# A minibinder against a Vibrio HPt domain-containing protein

The binder covers a helical surface on an HPt domain-containing protein from Vibrio, where methionines and aromatic rings lie among serines and charged side chains. It is a 64-residue minibinder that meets this surface with helix 1, the following loop and helix 3.

Target sequence: MADLQYFQPARVADMVGEENVGEMLSGYLTSLGESLSQLQLYWQEGDVQHVRMTSHRMKSSARFIGADELAEVLQKIETDSLNEANNICAQTTQLSVVEQWCHELTREINHYLDSAS

Starting binder: MLTKKERIKQILIEVFSKKGVDDTDDIEELAEITEEVVDNSDSDDYDTLYKLVSYQIAKVFLVG

Initially, helix 1 reaches target Arg11, Asp14, Met15 and Phe64. The loop runs past target His56, Lys59, Ser60, Arg63 and Phe64, while helix 3 covers a patch that includes target Met15, Met24 and Tyr28. Residues not marked as the target's belong to the binder.

All structures and binding effects here are computed, not measured in a laboratory. Each mutant is built on, and compared with, the best design so far, called the working design.

## The loop and the end of helix 1

Q: Could asparagine in place of Asp22, with isoleucine in place of Asp23, weaken the interaction?

A: Unlikely; predicted binding stays similar, and the working design stands. The loop gives up its salt bridge to target Lys59 and its hydrogen bonds to target His56 and Ser60. Asp25 takes over the bridge, which may compensate.

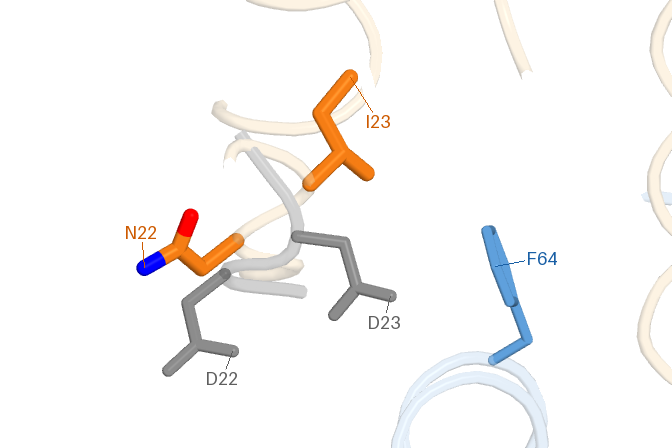
Asparagine in place of Asp22 and isoleucine in place of Asp23 near target Phe64, with the old binder overlaid on the new pose, old side chains gray, new ones orange and target residues blue. Throughout, dashed lines are the polar contacts of just the one model drawn; a bond that most other predictions lack is treated as absent in the text.

Q: Does the mutant with asparagine in place of Lys19 outperform the working design?

A: Yes, it is predicted to bind better, and Asn19 is carried forward. Lysine forms a salt bridge with target Asp14, hydrogen-bonds to the backbone of target Arg11 and touches target Met15 and Phe64. Asparagine simply rests against target Arg11 and Phe64. A short, neutral side chain may suit the positively charged arginine better.

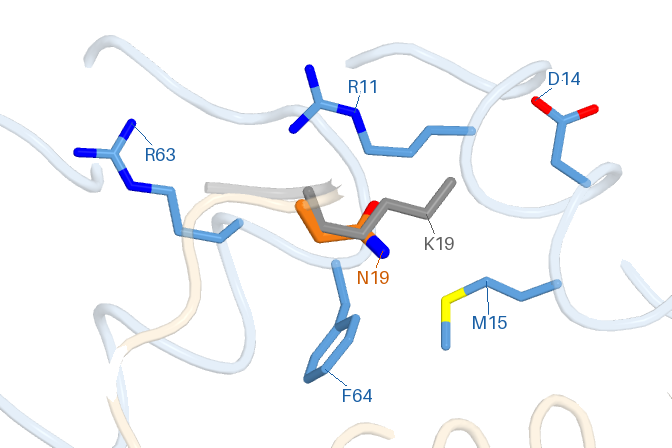
Asparagine in place of Lys19, with target Arg11, Asp14, Met15 and Phe64.

## Along helix 3

Q: What does serine in place of Thr48 do to target engagement?

A: Probably nothing, by prediction, so Thr48 stays. Neither residue keeps a lasting contact with the target, and a new contact between Val15 and target Phe64 brings no evident benefit.

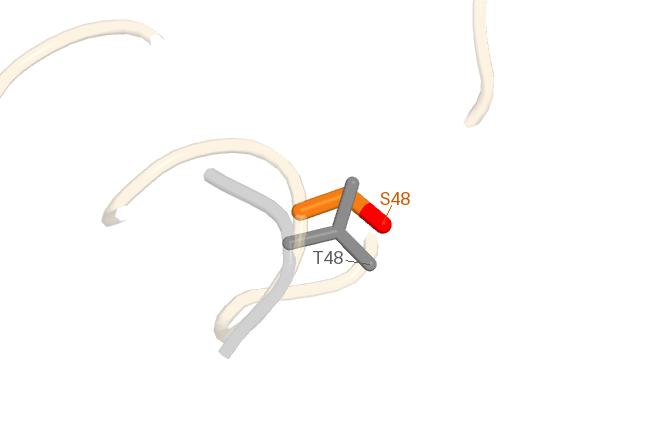
Serine in place of Thr48, with no target residue near enough to draw.

Q: Would histidine in place of Leu62 tighten or loosen the grip?

A: Loosen it greatly, the prediction says. Leucine nestles against target Tyr28, Ser61 and Ile65, while its backbone hydrogen-bonds to target Tyr28 and Ser31. The mutant cannot be placed reliably on the target; a polar ring plausibly fits this largely greasy site poorly.

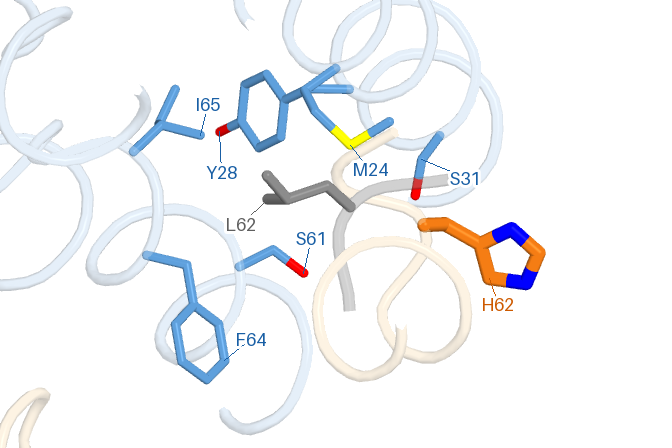
Histidine in place of Leu62, with target Tyr28, Ser31, Ser61 and Ile65.

## In and around the loop

Q: Which binds more strongly, the working design or a mutant with serine in place of Asn19 and leucine in place of Asp22?

A: The working design, by a wide predicted margin. The original residues supply packing against target Arg11 and Phe64 and the bridge to target Lys59. The mutant has no trustworthy bound structure, and neither substitution can be blamed alone.

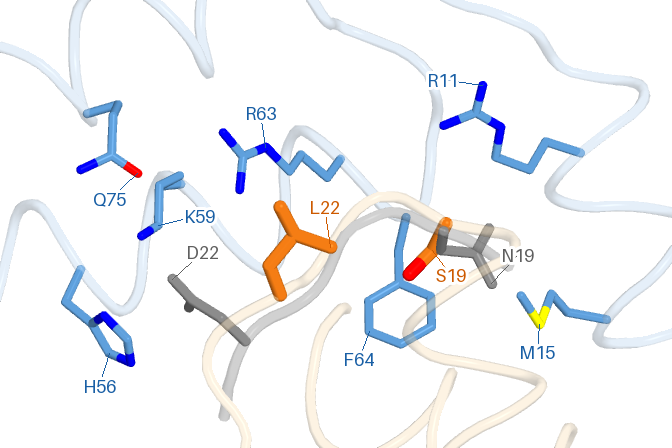
Serine in place of Asn19 and leucine in place of Asp22, with target Arg11, Lys59 and Phe64.

Q: Does tyrosine in place of Asn19, with valine in place of Asp23, improve binding?

A: No, modelled binding is worse. Tyrosine adds contact with target Met15, but valine cannot keep the hydrogen bonds to target His56 and Ser60, and Asp22 loses its bridge. A new salt bridge from Glu29 to target Arg57 apparently falls short of repaying these losses.

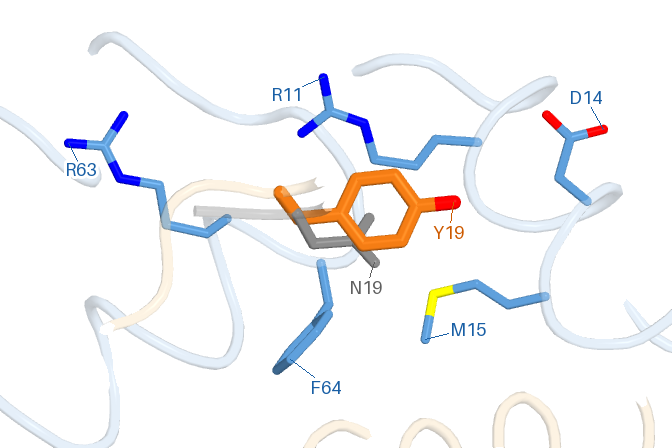
Tyrosine in place of Asn19, with target Arg11, Met15 and Phe64.

Q: Could leucine in place of Val21 weaken the interaction?

A: Yes, weaker binding is expected. Leucine keeps valine's contacts with target Arg63 and Phe64 and also reaches target Ser60, yet Asp22 parts from target Lys59 and Asp23 loses its hydrogen bond to target His56. The extra bulk seems to displace the loop.

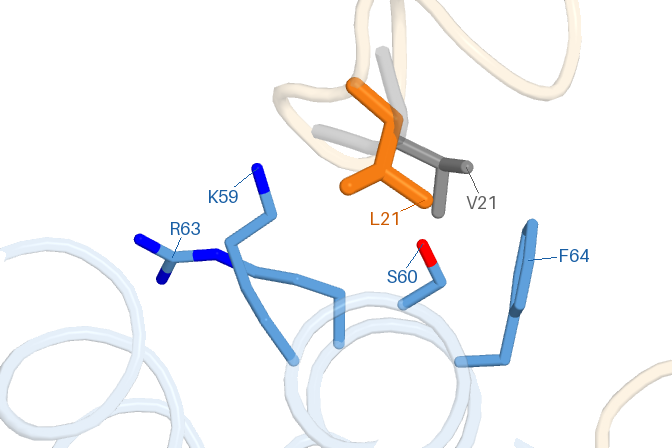
Leucine in place of Val21, with target Lys59, Ser60, Arg63 and Phe64.

Q: Does a mutant with threonine in place of Val21 and tyrosine in place of Asp22 outperform the working design?

A: No, its computed binding is far worse. Threonine, though shaped like valine, is polar; it leaves target Phe64 and only grazes target Arg63. Tyrosine finds no steady partner to replace the salt bridge, and Asp23 loses its bond to target Ser60.

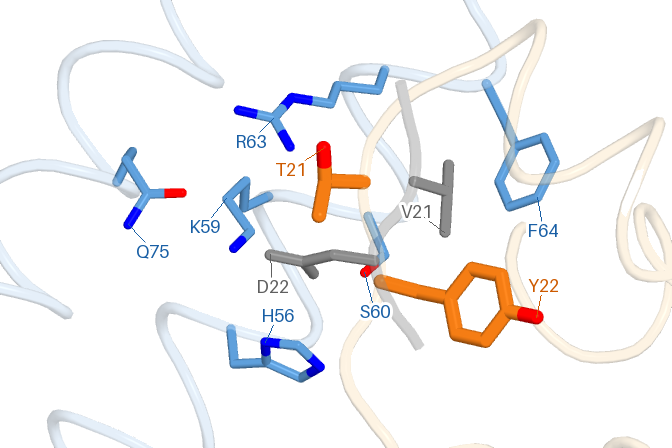
Threonine in place of Val21 and tyrosine in place of Asp22, with target Lys59, Arg63 and Phe64.

## Helix 3 and the loop

Q: What follows for target engagement from arginine in place of the binder's Lys59?

A: No real change is predicted, and lysine stays. Both long, positive side chains lie against target Met24, so the exchange preserves both charge and contact.

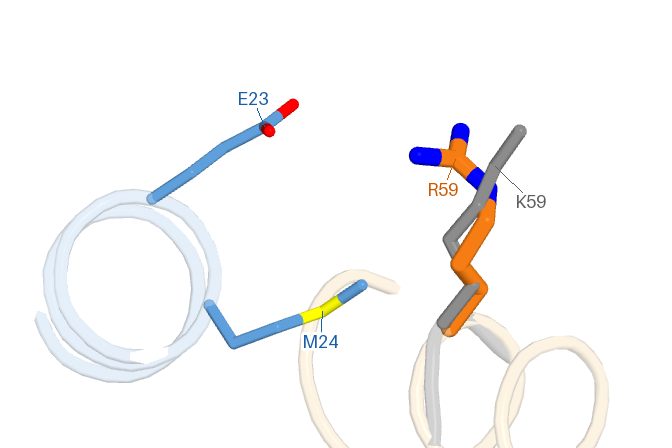
Arginine in place of binder Lys59, with target Glu23 and Met24.

Q: Would glutamate in place of Asp22, with isoleucine in place of Phe61, tighten or loosen the grip?

A: Loosen it sharply, in the model. Glutamate keeps the charge but misses target Lys59, suggesting that geometry matters too. Isoleucine still touches target Phe64 but lacks phenylalanine's contact with target Ser60 and backbone bond to target Ser61. Neighbouring Leu62 also loses its backbone bonds.

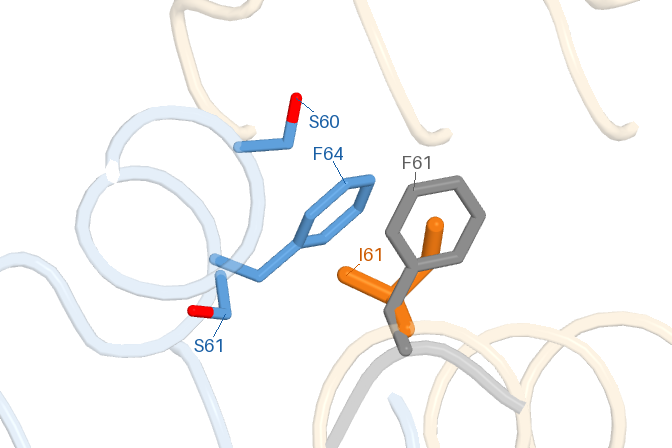
Isoleucine in place of Phe61, with target Ser60, Ser61 and Phe64.

Q: How does glutamine in place of Leu62, with methionine in place of Val63, rank against the working design?

A: The working design is predicted to bind far more strongly. Both original residues bond to target Ser31 through their backbones, whereas the mutant finds no dependable placement. As with histidine, polarity beside target Tyr28 and Ile65 may be the trouble, though methionine could contribute.

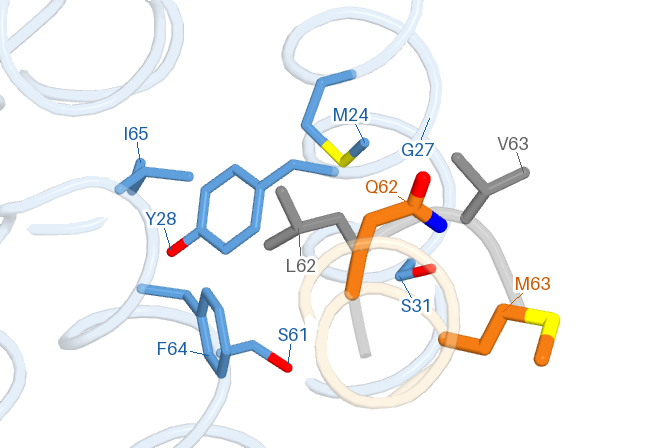
Glutamine in place of Leu62 and methionine in place of Val63, with target Tyr28, Ser31 and Ile65.

Q: Does glycine in place of Asp22, with threonine in place of Ile57, make binding better?

A: No, predicted binding falls. Threonine settles against target Met15 and Phe64, where isoleucine only brushes the methionine. But glycine has no side chain to bridge to target Lys59, and Asp23 loses its hydrogen bonds, which may outweigh the added packing.

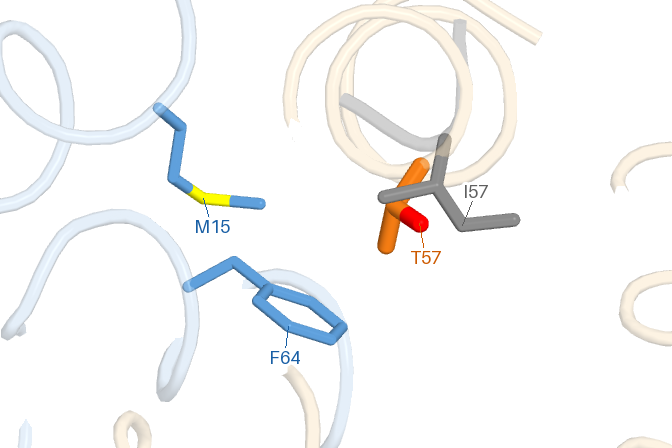
Threonine in place of Ile57, with target Met15 and Phe64.

Q: Could isoleucine in place of Leu62 weaken the interaction?

A: Unlikely; it is expected to stay similar, and Leu62 is retained. Isoleucine lacks leucine's backbone bonds but still meets target Tyr28 and Ile65 and adds target Val12, Met24 and Phe64. Hydrophobic character seems to matter more here than exact shape.

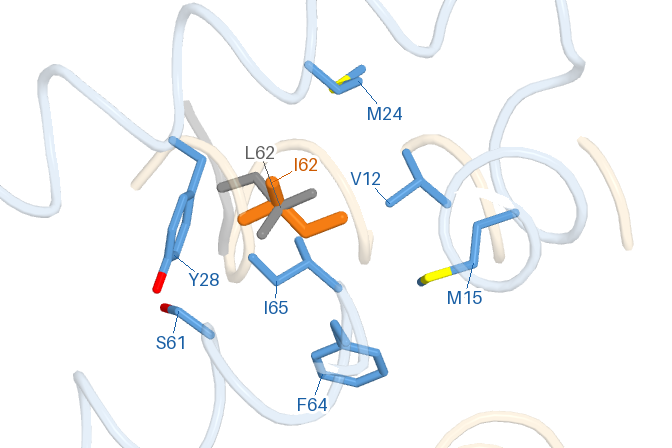
Isoleucine in place of Leu62, with target Val12, Met24, Tyr28, Phe64 and Ile65.

Q: Does a mutant with serine in place of Val21 and tyrosine in place of Lys51 outperform the working design?

A: No, it is predicted to fall far behind. Lys51 merely skims target Met15, while tyrosine touches target Val16 and hydrogen-bonds to its backbone. Serine, however, abandons target Phe64 and scarcely reaches target Arg63, much as threonine does at position 21, making it the likelier cause.

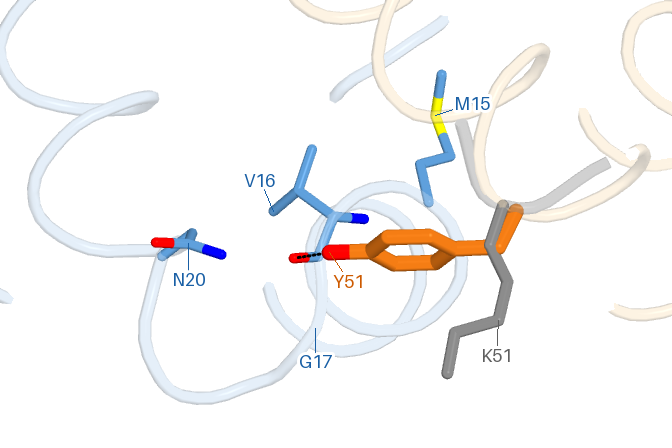
Tyrosine in place of Lys51, with target Met15, Val16, Gly17 and Asn20.

Q: What happens to engagement with tyrosines in place of the binder's Lys59 and Phe61?

A: Stronger engagement is predicted, and both join the working design. Their partners are unchanged: target Met24 for position 59, and target Ser60, Ser61 and Phe64 for position 61. Val63 even loses its bond to target Ser31, so the contacts do not explain the gain. An aromatic ring may suit methionine better than lysine does, but neither substitution is tested alone.

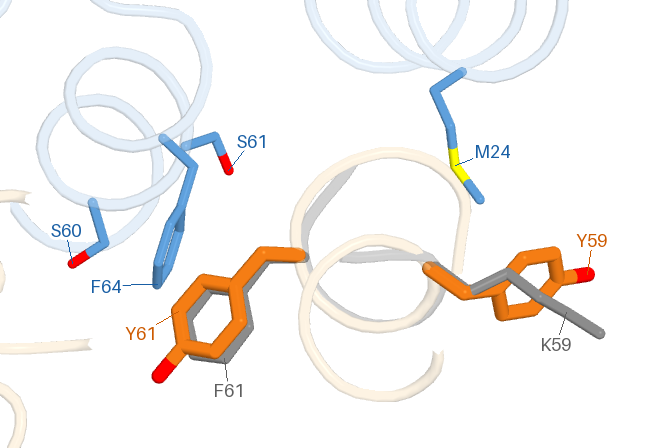
Tyrosines in place of binder Lys59 and Phe61, with target Met24, Ser60, Ser61 and Phe64.

## Helices 1 and 3 around target Met15 and Phe64

Q: Would leucine in place of Val15, with glutamate in place of Asp47, tighten or loosen the grip?

A: Tighten it, by prediction, and both are kept. Valine leans on target Phe64, leucine only lightly touches target Met15 and Phe64, and neither acid at position 47 holds a target contact. A hydrogen bond to the backbone of target Met15 passes from Tyr55 to Ser54, hinting at a small repositioning, but the source of the gain is unclear.

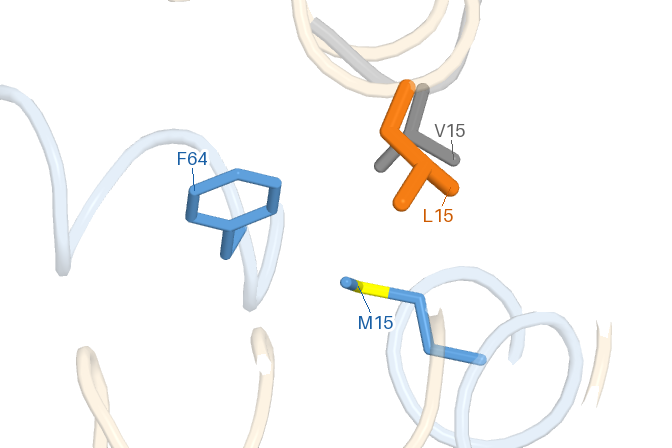
Leucine in place of Val15, with target Met15 and Phe64.

Q: Which binds more strongly, the working design or a mutant with valine in place of Phe16 and tryptophan in place of Ile57?

A: The working design is computed to be much stronger. Phe16 and Ile57 both press against target Phe64, and Ile57 also meets target Met15. The mutant yields no reliable complex; shrinking one side chain while enlarging the other may spoil their shared fit.

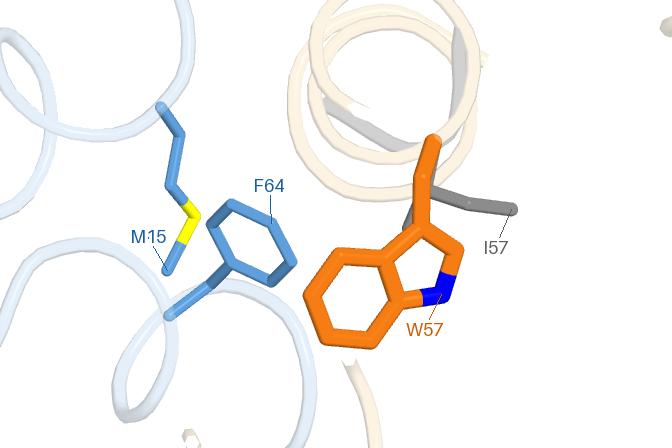
Tryptophan in place of Ile57, with target Met15 and Phe64.

Q: Does leucine in place of Phe16 improve binding?

A: No, predicted binding drops steeply. Leucine still touches target Phe64, while Ile57 leaves target Met15 and Val63 regains its bond to target Ser31. These modest shifts hardly account for the loss. Perhaps the aromatic ring pairs better with the target's, or braces the binder's own helices.

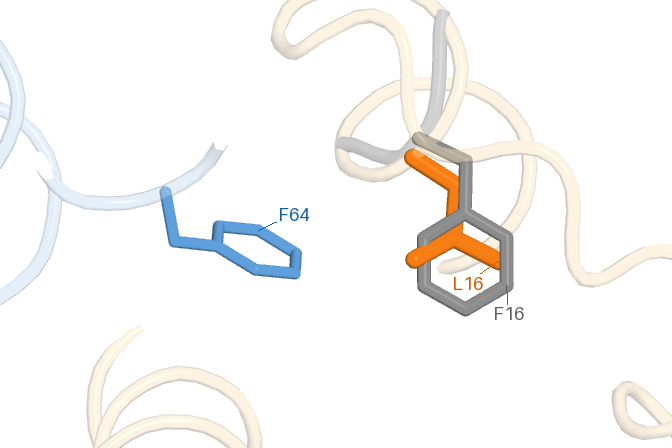
Leucine in place of Phe16, with target Phe64.

Q: Could glycines in place of Asn19 and Ala58 weaken the interaction?

A: Yes, a large loss is predicted, and the working design stands. Asn19 rests on target Phe64 and Ala58 on target Met15, while the mutant's placement is uncertain. Glycine removes both side chains and may also destabilize the helices.

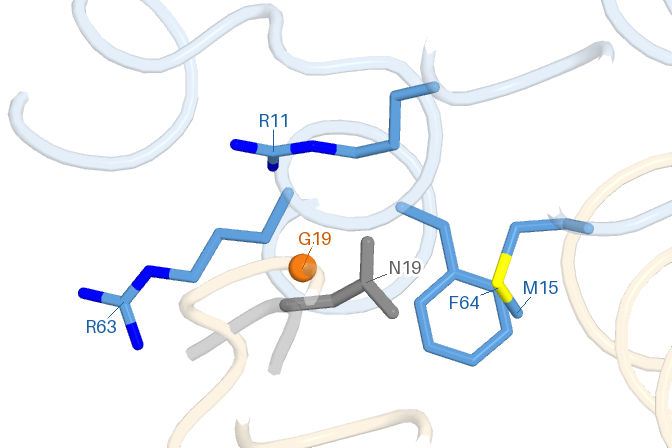
Glycine in place of Asn19, with target Arg11, Met15, Arg63 and Phe64.

## The whole interface

The best design overall carries Leu15, Asn19, Glu47, Tyr59 and Tyr61. It is predicted to bind far better than the starting binder, with a confidently modelled interface.

Final binder: MLTKKERIKQILIELFSKNGVDDTDDIEELAEITEEVVDNSDSDDYETLYKLVSYQIAYVYLVG

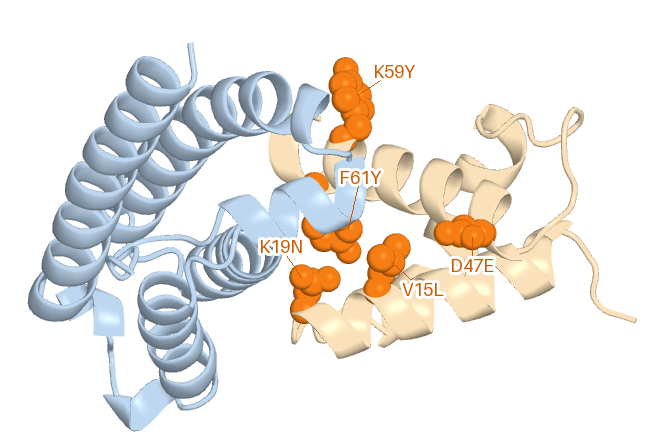
The final complex, with the target pale blue, the binder pale orange and side chains that differ from the start as orange spheres.

The predictions favor a close hydrophobic fit around target Phe64 and Met15: aromatic Phe16, compact nonpolar Val21, and Ile57 and Ala58, with neutral Asn19 alongside. Farther along helix 3, they favor tyrosines at 59 and 61, tested only together, and leucine or isoleucine at 62 against target Tyr28 and Ile65. Leu15 and Glu47 likewise earn credit only as a pair, while Ser54 and Tyr55 make contacts but are never varied.

In the loop, the predictions favor an aspartate positioned to reach target Lys59, supported by Asp23 at target His56 and Ser60. They argue against losing that bridge without replacement, removing the ring at 16, enlarging position 21, placing polar residues at 21 or 62, and putting glycines at both 19 and 58. Added contacts alone are no sign of better predicted binding, especially when they come at the expense of existing ones.